# A nanobody against a RidA family protein

The target is a RidA family protein from Pseudomonadota, and the site poses a problem of mixed chemistry. Acidic and basic side chains lie among threonines, alanines and a methionine, on a surface of helices and loops. A binder has to cover the nonpolar parts without stripping water from polar groups that it cannot then pair.

Target sequence: MTSLQNALAATVLVLCTSGGAMAQAVIHNQDDANSPFAGSVIVPPGYTTYYISGSGPTVTNLNAPKDSIESFGDTATQTRTTLEGLKAKMEKLGVGFGDVVQARVYLAADPMNGGKMNPAAMNATWKTFFGTTAQPNKPARATIEAANLVKRGALVEIEFVAAKMVTPKR

Starting nanobody: QVQLQESGGGLVQPGGSLRLSCAASGSISSINTMGWYRQAPGKQRELVAAIYSDGFTIYADSVKGRFTISRDNAKNTVYLQMNSLKPEDTAVYYCTATDFAKRKTYWGQGTQVTVSS

Modelled complex:
């Protein structure tokens, strides 16, 4: 019993050390093709996590007052410019929208939508960046209506977490 | 004030096509966005498609790939080409125009689209 137990323990130790390297892709559980988000996203070991500060819209009408809804546009316009800005910021980090594993969307009431938030316009715009043929991945996501956003004139703010397996540069 | 005039609605069989038109008139110099919403009996009004002055477009999932929105800026007219129509597309279709400077969306009177055999 003792020599067999020692041989079995040694065999188990070798199996544990040799069998543990199953490099895996990030899994996006996105079975609902019509959903703008994944139900869950699973990040295996070995990925670098990027916490990307929330971003808001950029100016689309320079003739409008600074920091105004008029200068930023409606919910769809602000969603587009917010996502374009996030894309540019993320490129500087070496990550893309396919690497986004979690998103939070904060919407404010849109006066051009009867004074209510406009999740339909946000989602229709969002789907031009996520779940496309060119970029099929979707993050896990929550969306809420905020009473206000910090940036005056903002109707949209979006916060990302990304995960990517990076090769160290030498 | 902005006035919107829809046309092109009607009765069509499933799989058929219709083209909706909407011309804007009045104080239209600051209109940025034109689009279409629809409301079926007993349902909430929903976005169908919108087109922006720079040509950016958005679509509801239910119509993507079947409907195409386009715009003639010289005529201040928006079009909705509706192909492969289904009974669930039956609704009153409303044209919209949005003025960002005035923070206002203008609505047409609506045009009925009915898809049935």
């Amino acid at each position: 019993m003792t020599s067999l137990q020692n041989a079995l323990a040694a065999t188990v130790l070798v199996l544990c050390t040799s069998g543990g390297a199953m490099a895996q892709a990030v899994i996006h559980n996105q079975d609902d093709a019509n959903s703008p988000f994944a139900g869950s996203v699973i990040v295996p070991p070995g990925y670098t996590t990027y916490y990307i500060s929330g971003s808001g819209p950029t100016v689309t009408n320079l003739n409008a007052p600074k920091d105004s809804i008029e200068s930023f546009g409606d919910t769809a316009t602000q969603t587009r410019t917010t996502l374009e800005g996030l894309k540019a910021k993320m490129e500087k980090l070496g990550v893309g929208f396919g690497d986004v594993v979690q998103a939070r969307v904060y919407l404010a009431a849109d006066p051009m939508n009867g004074g209510k938030m406009n999740p339909a316009a946000m989602n229709a715009t969002w789907k031009t960046f996520f779940g496309t043929t060119a970029q099929p991945n979707k993050p896990a996501r929550a969306t809420i209506e905020a009473a206000n956003l910090v940036k005056r004139g903002a109707l949209v703010e979006i916060e990302f977490v990304a995960a990517k397996m990076v090769t160290p540069k030498r | 004030q902005v006035q919107l005039q829809e046309s092109g609605g009607g009765l069509v069989q499933p799989g058929g096509s219709l083209r909706l038109s909407c011309a804007a008139s009045g104080s239209i110099s600051s209109i940025n966005t034109m689009g279409w919403y629809r409301q079926a009996p007993g349902k909430q009004r929903e976005l169908v498609a919108a087109i922006y002055s720079d040509g950016f477009t958005i679509y509801a999932d239910s119509v993507k790939g079947r409907f195409t929105i386009s715009r003639d800026n010289a005529k201040n007219t928006v079009y909705l080409q509706m192909n492969s129509l289904k009974p669930e597309d039956t609704a009153v279709y409303y044209c919209t125009a949005t003025d960002f400077a005035k923070r206002k969306t203008y609505w047409g009177q609506g045009t009925q689209v009915t898809v049935s055999s």

Residues are numbered sequentially along each chain, not by an antibody scheme. All structures and binding effects here come from a computer model, and none has been measured.

In the starting complex, the nanobody's CDR2 loop meets target D74, A76, R80 and the helix around T125, while CDR3 lies against target E70, G73, D74, P111 and M112. Framework D61 forms a salt bridge with target K127. Each candidate is compared with the parent sequence, the best design up to that point. Mutations are always in the binder.

1. I28->T + T33->N + D99->A. In CDR1, I28 has no lasting contact and T33 only grazes target D74, while D99 in CDR3 brushes target M112. The candidate ranks higher and becomes the parent sequence. N33 now hydrogen bonds to D74, T28 and A99 add no contacts, and binder I58 loses its packing against target A121. An amide donating to a carboxylate is a plausible source of the gain, but the three mutations cannot be separated.

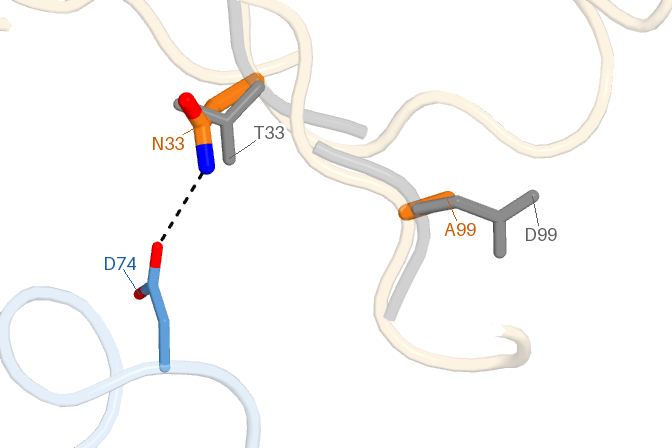
T33->N and D99->A are shown with target D74, with old side chains in gray, new ones in orange and target residues in blue. The close-ups each come from a single predicted structure, whose polar contacts are dashed; the description keeps to bonds found in a majority of the models.

2. Y52->D + D54->E + T57->S. All three are in CDR2: Y52 hydrogen bonds to target D74 and packs against D74 and A76, D54 forms a salt bridge with target R80, and T57 skims target T128. Predicted binding is improved, and all three mutations are carried forward. D52 takes over the salt bridge, E54 has no steady partner, and S57 still skims T128. Binder N33 gains a second hydrogen bond, to target T77, perhaps because removing the ring lets it settle closer.

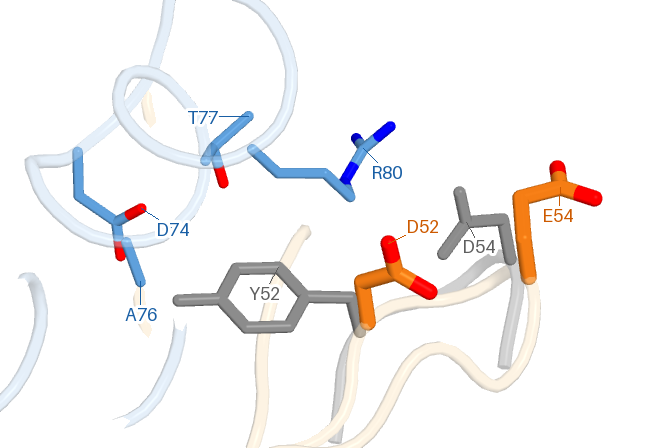
Y52->D and D54->E are shown with target D74, A76, T77 and R80.

3. A99->R + A101->F. These CDR3 alanines make only glancing contact, with target M112 and E70 respectively. The candidate ranks far lower, and the model finds no reliable placement for it, so there are no new contacts to read. Two large side chains may crowd the interface or reshape the loop. A position with little contact does not necessarily have room to spare.

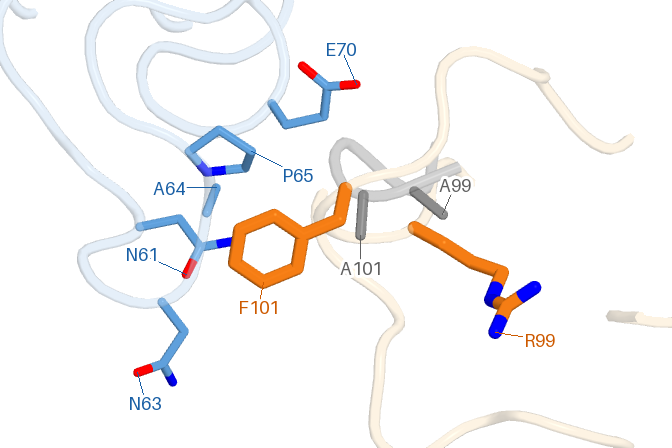
A101->F and A99->R are laid onto the parent's pose, with target N61, N63, A64, P65 and E70.

4. N33->A + D52->Y. N33 hydrogen bonds to target D74 and T77, and D52 pairs with target R80. The mutations are predicted to impair binding severely, and the binding mode becomes uncertain. Alanine cannot make those hydrogen bonds, and with the bridge from D52 gone, R80 may lack a partner. Tyrosine was accommodated at 52 earlier, so the ring alone is an unlikely explanation.

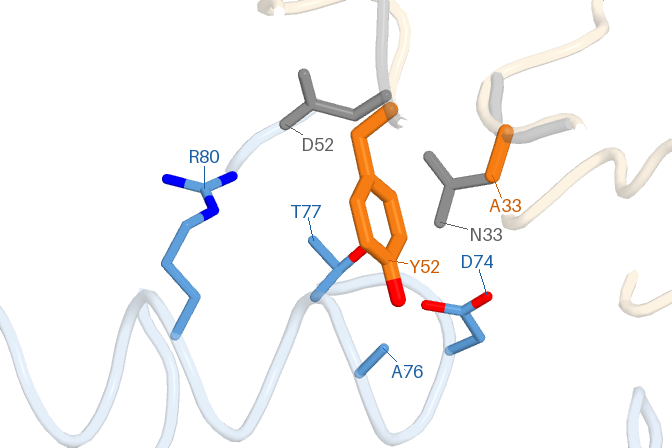
N33->A and D52->Y are laid onto the parent's pose, with target D74, A76, T77 and R80.

5. F56->Q + R103->Y. F56 in CDR2 packs against target R80, T125 and T128, and R103 in CDR3 lies against target E70. By the model, this candidate is much less likely to bind, and it has no well-defined pose. Glutamine lacks a broad face to cover arginine and threonine side chains, and tyrosine removes a positive charge beside a glutamate. Either loss could be responsible.

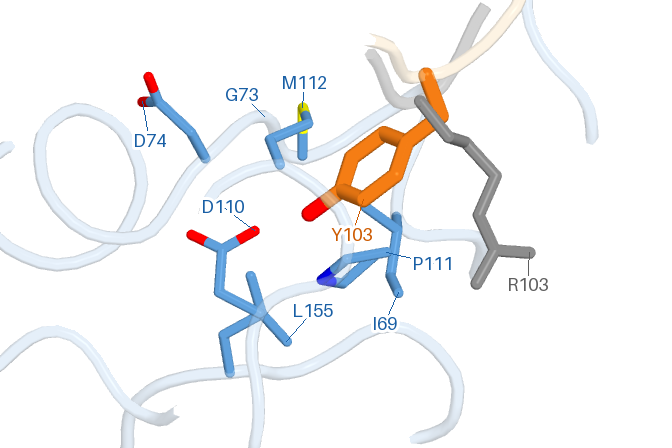
R103->Y is laid onto the parent's pose, with target I69, G73, D74, D110, P111, M112 and L155.

6. N33->K + T105->L. N33 bonds to target D74 and T77, while T105 in CDR3 hydrogen bonds to the backbone of target M112. Predicted binding is sharply reduced, with no trustworthy complex to inspect. Lysine complements D74 in charge but may be too long for the space asparagine fills. Leucine also removes the hydroxyl at 105, so lysine cannot be blamed alone.

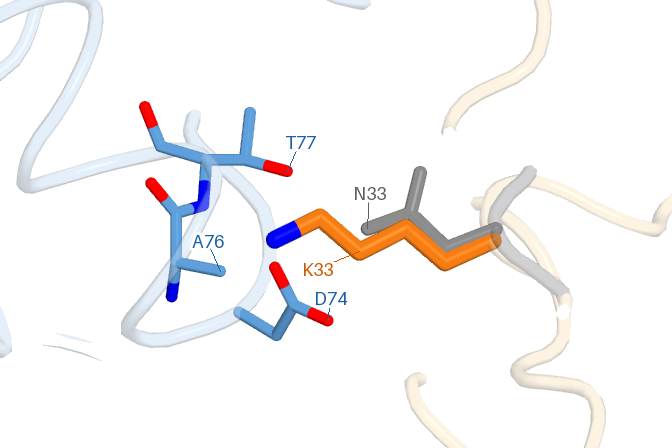
N33->K is laid onto the parent's pose, with target D74, A76 and T77.

7. N33->Y + Y59->F. N33 links target D74 and T77, and Y59 in CDR2 only brushes target A124. This candidate is expected to be a much weaker binder, and the model cannot settle on a pose. Y59->F removes just a hydroxyl at the edge of the site, which makes position 33 the likelier cause. A ring there probably cannot reproduce the short amide's bonding geometry.

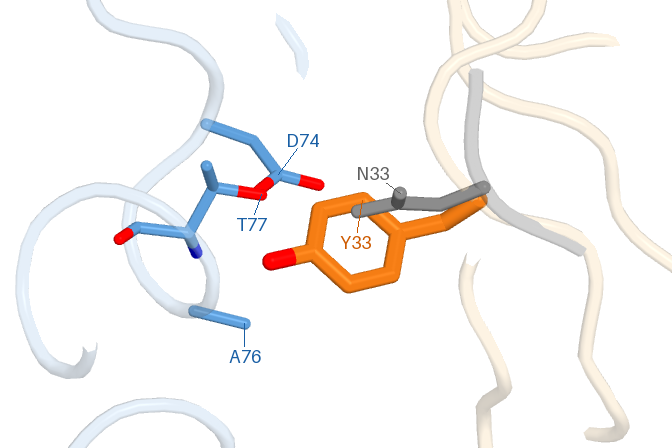
N33->Y is laid onto the parent's pose, with target D74, A76 and T77.

8. S57->I + F100->Y. S57 grazes target T128, whereas F100 in CDR3 packs against target E70, G73, D74, T77 and M112. The pair ranks far below the parent sequence. I57 remains peripheral, and Y100 hydrogen bonds to D74 and T77. However, binder N33 loses its bond to T77, and R103 no longer packs against E70. The added hydroxyl may compete with N33 and displace its neighbors, so a new hydrogen bond need not be a net gain.

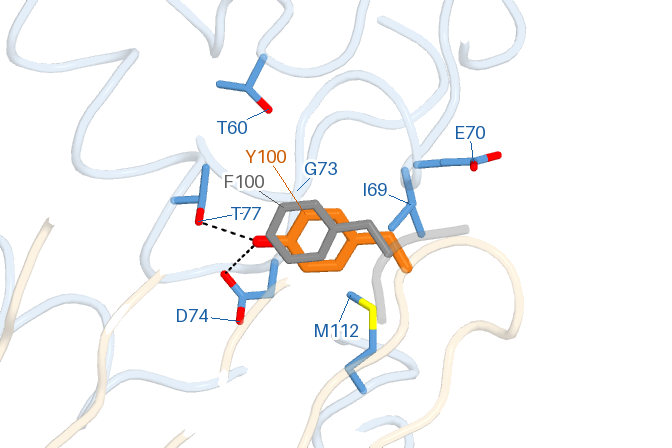
F100->Y is shown with target T60, I69, E70, G73, D74, T77 and M112.

9. D52->Q + E54->D. D52 holds the salt bridge to target R80, and E54 has no persistent contact. The model expects a stronger binder, and this becomes the parent sequence. D54 recovers the salt bridge while Q52 hydrogen bonds to the same arginine. A guanidinium group has several donors, and it now has two partners. Removing an unpaired negative charge near target D74 may also help.

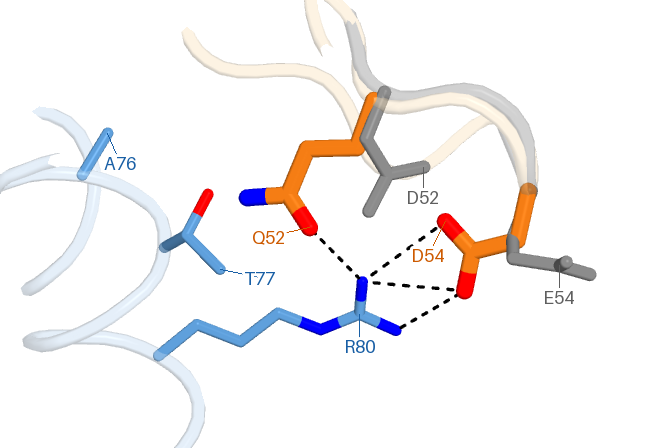
D52->Q and E54->D are shown with target A76, T77 and R80.

10. F100->L + R103->V + K104->R. In CDR3, F100 covers the target patch from E70 to T77 along with M112. R103 packs against target E70 and P111 and forms a salt bridge with E70, while K104 skims M112. Predicted binding is greatly reduced. L100 reaches only G73 and M112, V103 packs against E70, P111 and M112 without the salt bridge, and R104 stays marginal. Smaller aliphatic groups apparently cannot replace the ring's coverage and the arginine's charge together.

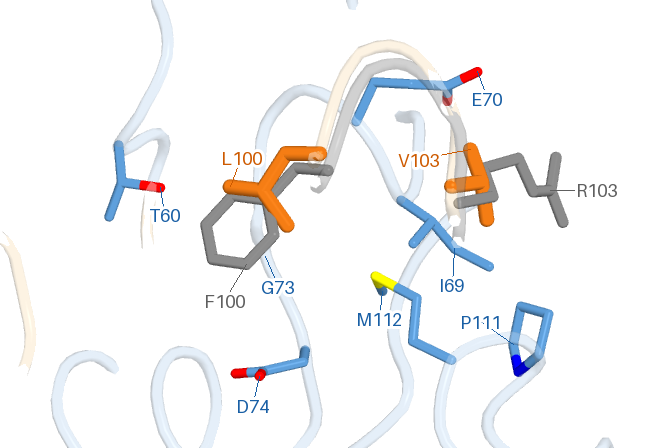
F100->L and R103->V are shown with target T60, I69, E70, G73, D74, P111 and M112.

11. Q52->E + F56->Q + A101->N. Q52 hydrogen bonds to target R80, F56 rests on R80, T125 and T128, and A101 brushes target E70. The candidate ranks far lower and cannot be placed with confidence. This is the second large drop involving F56->Q, which suggests that the ring matters, though other mutations accompany it both times. E52 also adds a negative charge close to binder D54.

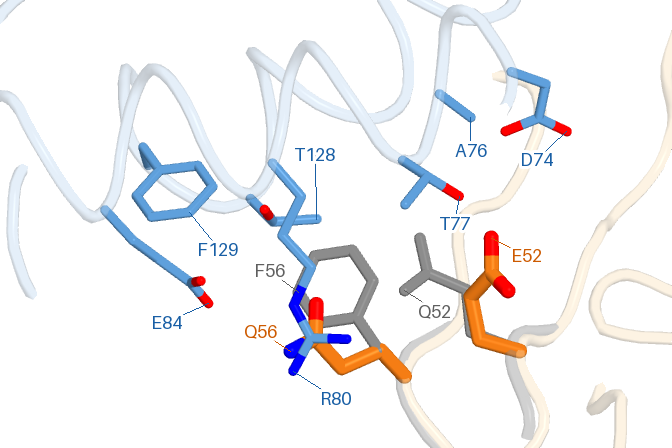
F56->Q and Q52->E are laid onto the parent's pose, with target D74, A76, T77, R80, E84, T128 and F129.

12. Y59->G + F100->Y. Y59 has slight contact with target A124, and F100 packs against target E70, G73, D74, T77 and M112. The model judges this candidate much less likely to bind. G59 still grazes A124. Y100 hydrogen bonds to T77 but stops packing against it and E70, and binder Q52 gains a hydrogen bond and packing with T77. As in candidate 8, R103 loses its packing against E70. The recurrence points to the hydroxyl disturbing CDR3, although glycine at 59 could also loosen the fold.

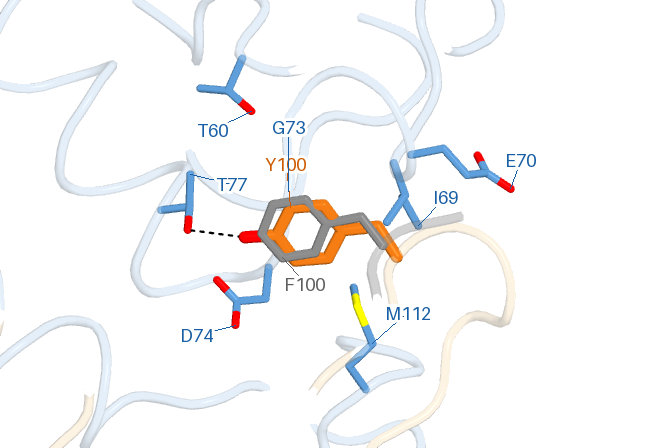
F100->Y is shown with target T60, I69, E70, G73, D74, T77 and M112.

13. D54->W + T105->D. D54 pairs with target R80, and T105 bonds to the backbone of target M112. These mutations are predicted to impair binding greatly, and no dependable pose emerges. Tryptophan leaves R80 without an acidic partner, and aspartate cannot donate a hydrogen bond as threonine can. Both ends of the interface may suffer.

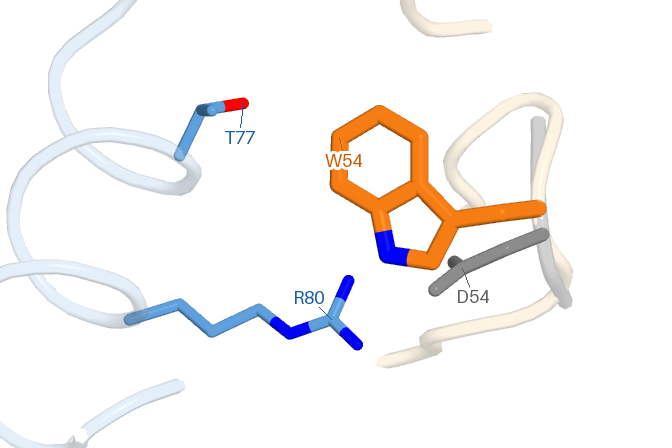
D54->W is laid onto the parent's pose, with target T77 and R80.

14. N33->F + Q52->Y + A101->G. N33 bonds to target D74 and T77, Q52 bonds to target R80, and A101 lightly touches target E70. A much weaker binder is expected, and its placement is uncertain. Two rings replace two amides in the same polar region, probably costing hydrogen bonds and adding crowding. Glycine may also make CDR3 more mobile.

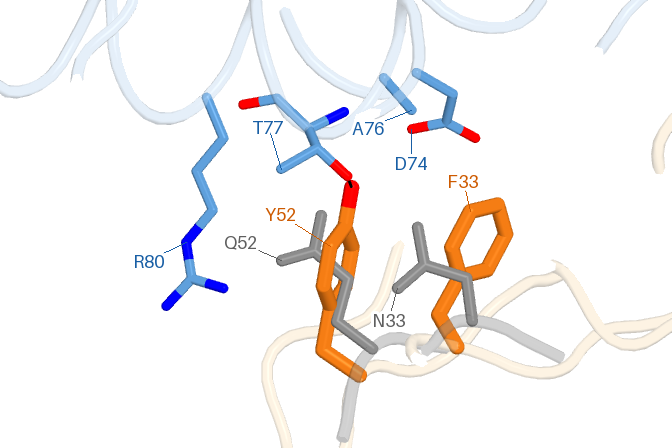
Q52->Y and N33->F are shown with target D74, A76, T77 and R80.

15. Q52->T + D54->Q. Both original residues engage target R80, by a hydrogen bond and a salt bridge respectively. Predicted binding falls steeply, and the model offers no convincing complex. Threonine may fall short of R80, and glutamine is uncharged. Every parent sequence has had an aspartate at 52 or 54, so losing that charge is a reasonable explanation.

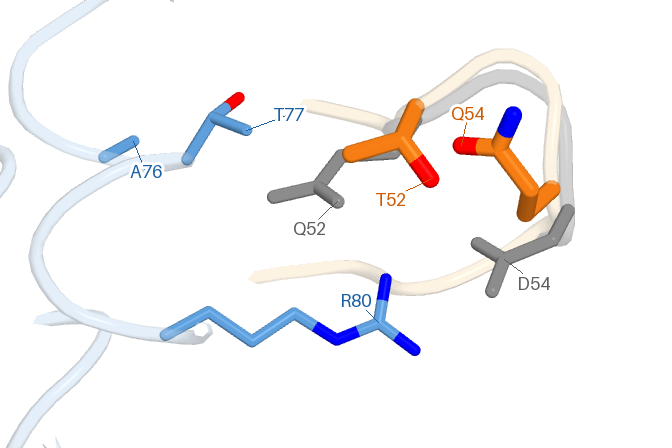
D54->Q and Q52->T are laid onto the parent's pose, with target A76, T77 and R80.

16. N33->A + Q52->Y + A99->D. N33 bonds to target D74 and T77, Q52 bonds to target R80, and A99 grazes target M112. The candidate ranks far lower. Y52 resumes its starting contacts with D74 and A76, but A33 has no steady partner, D99 only brushes M112, and binder F100 loses its packing against target E70. These mutations undo much of what the parent sequence has accumulated, and the tyrosine's contacts apparently do not make up for the two lost amides.

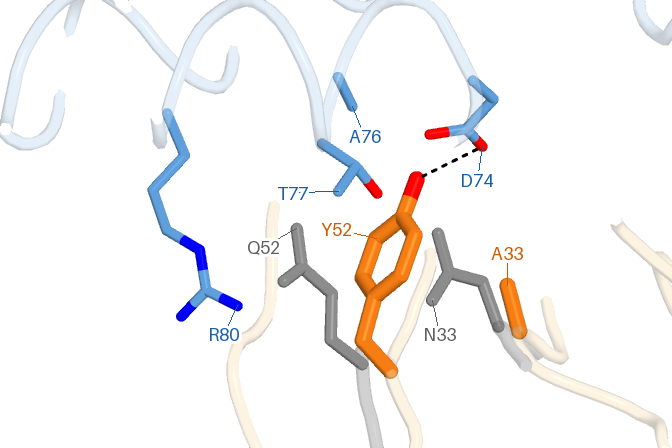
Q52->Y and N33->A are shown with target D74, A76, T77 and R80.

The best design is candidate 9, which ranks far above the start and has a confidently predicted interface. Relative to the start, it carries I28->T + T33->N + Y52->Q + T57->S + D99->A.

Final sequence: QVQLQESGGGLVQPGGSLRLSCAASGSTSSINNMGWYRQAPGKQRELVAAIQSDGFSIYADSVKGRFTISRDNAKNTVYLQMNSLKPEDTAVYYCTATAFAKRKTYWGQGTQVTVSS

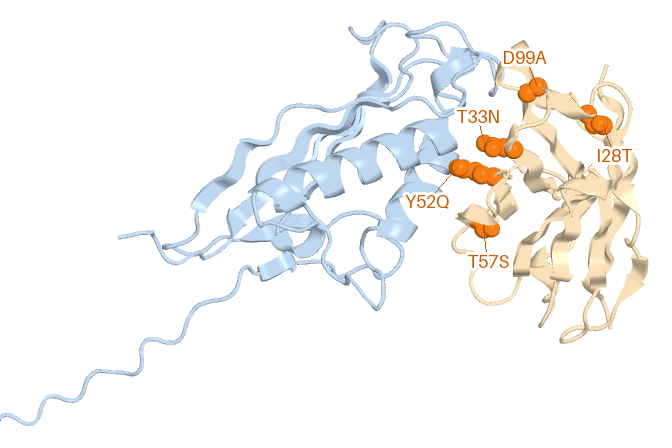
The whole final complex shows the target in pale blue and the binder in pale orange, with side chains that differ from the start as orange spheres.

For this target, the predictions favor compact polar side chains facing target D74, T77 and R80. Asparagine at binder position 33 links D74 and T77, while glutamine at 52 and aspartate at 54 share R80. Phenylalanines flank this network, with F56 on target R80, T125 and T128, and F100 across target E70, G73, D74, T77 and M112. The model also favors keeping arginine at 103 for target E70 and threonine at 105 for the M112 backbone. Binder I58 on target A124 and T125, D61 against target K127, and T98 on target M112 contribute contacts but were never varied.

Because mutations always came in groups, the advice for any single position is an inference. The predictions argue against alanine, lysine or a ring at 33, leaving R80 without an acidic partner, replacing the ring at 56, using tyrosine or leucine at 100, and adding bulk at 99 and 101 together.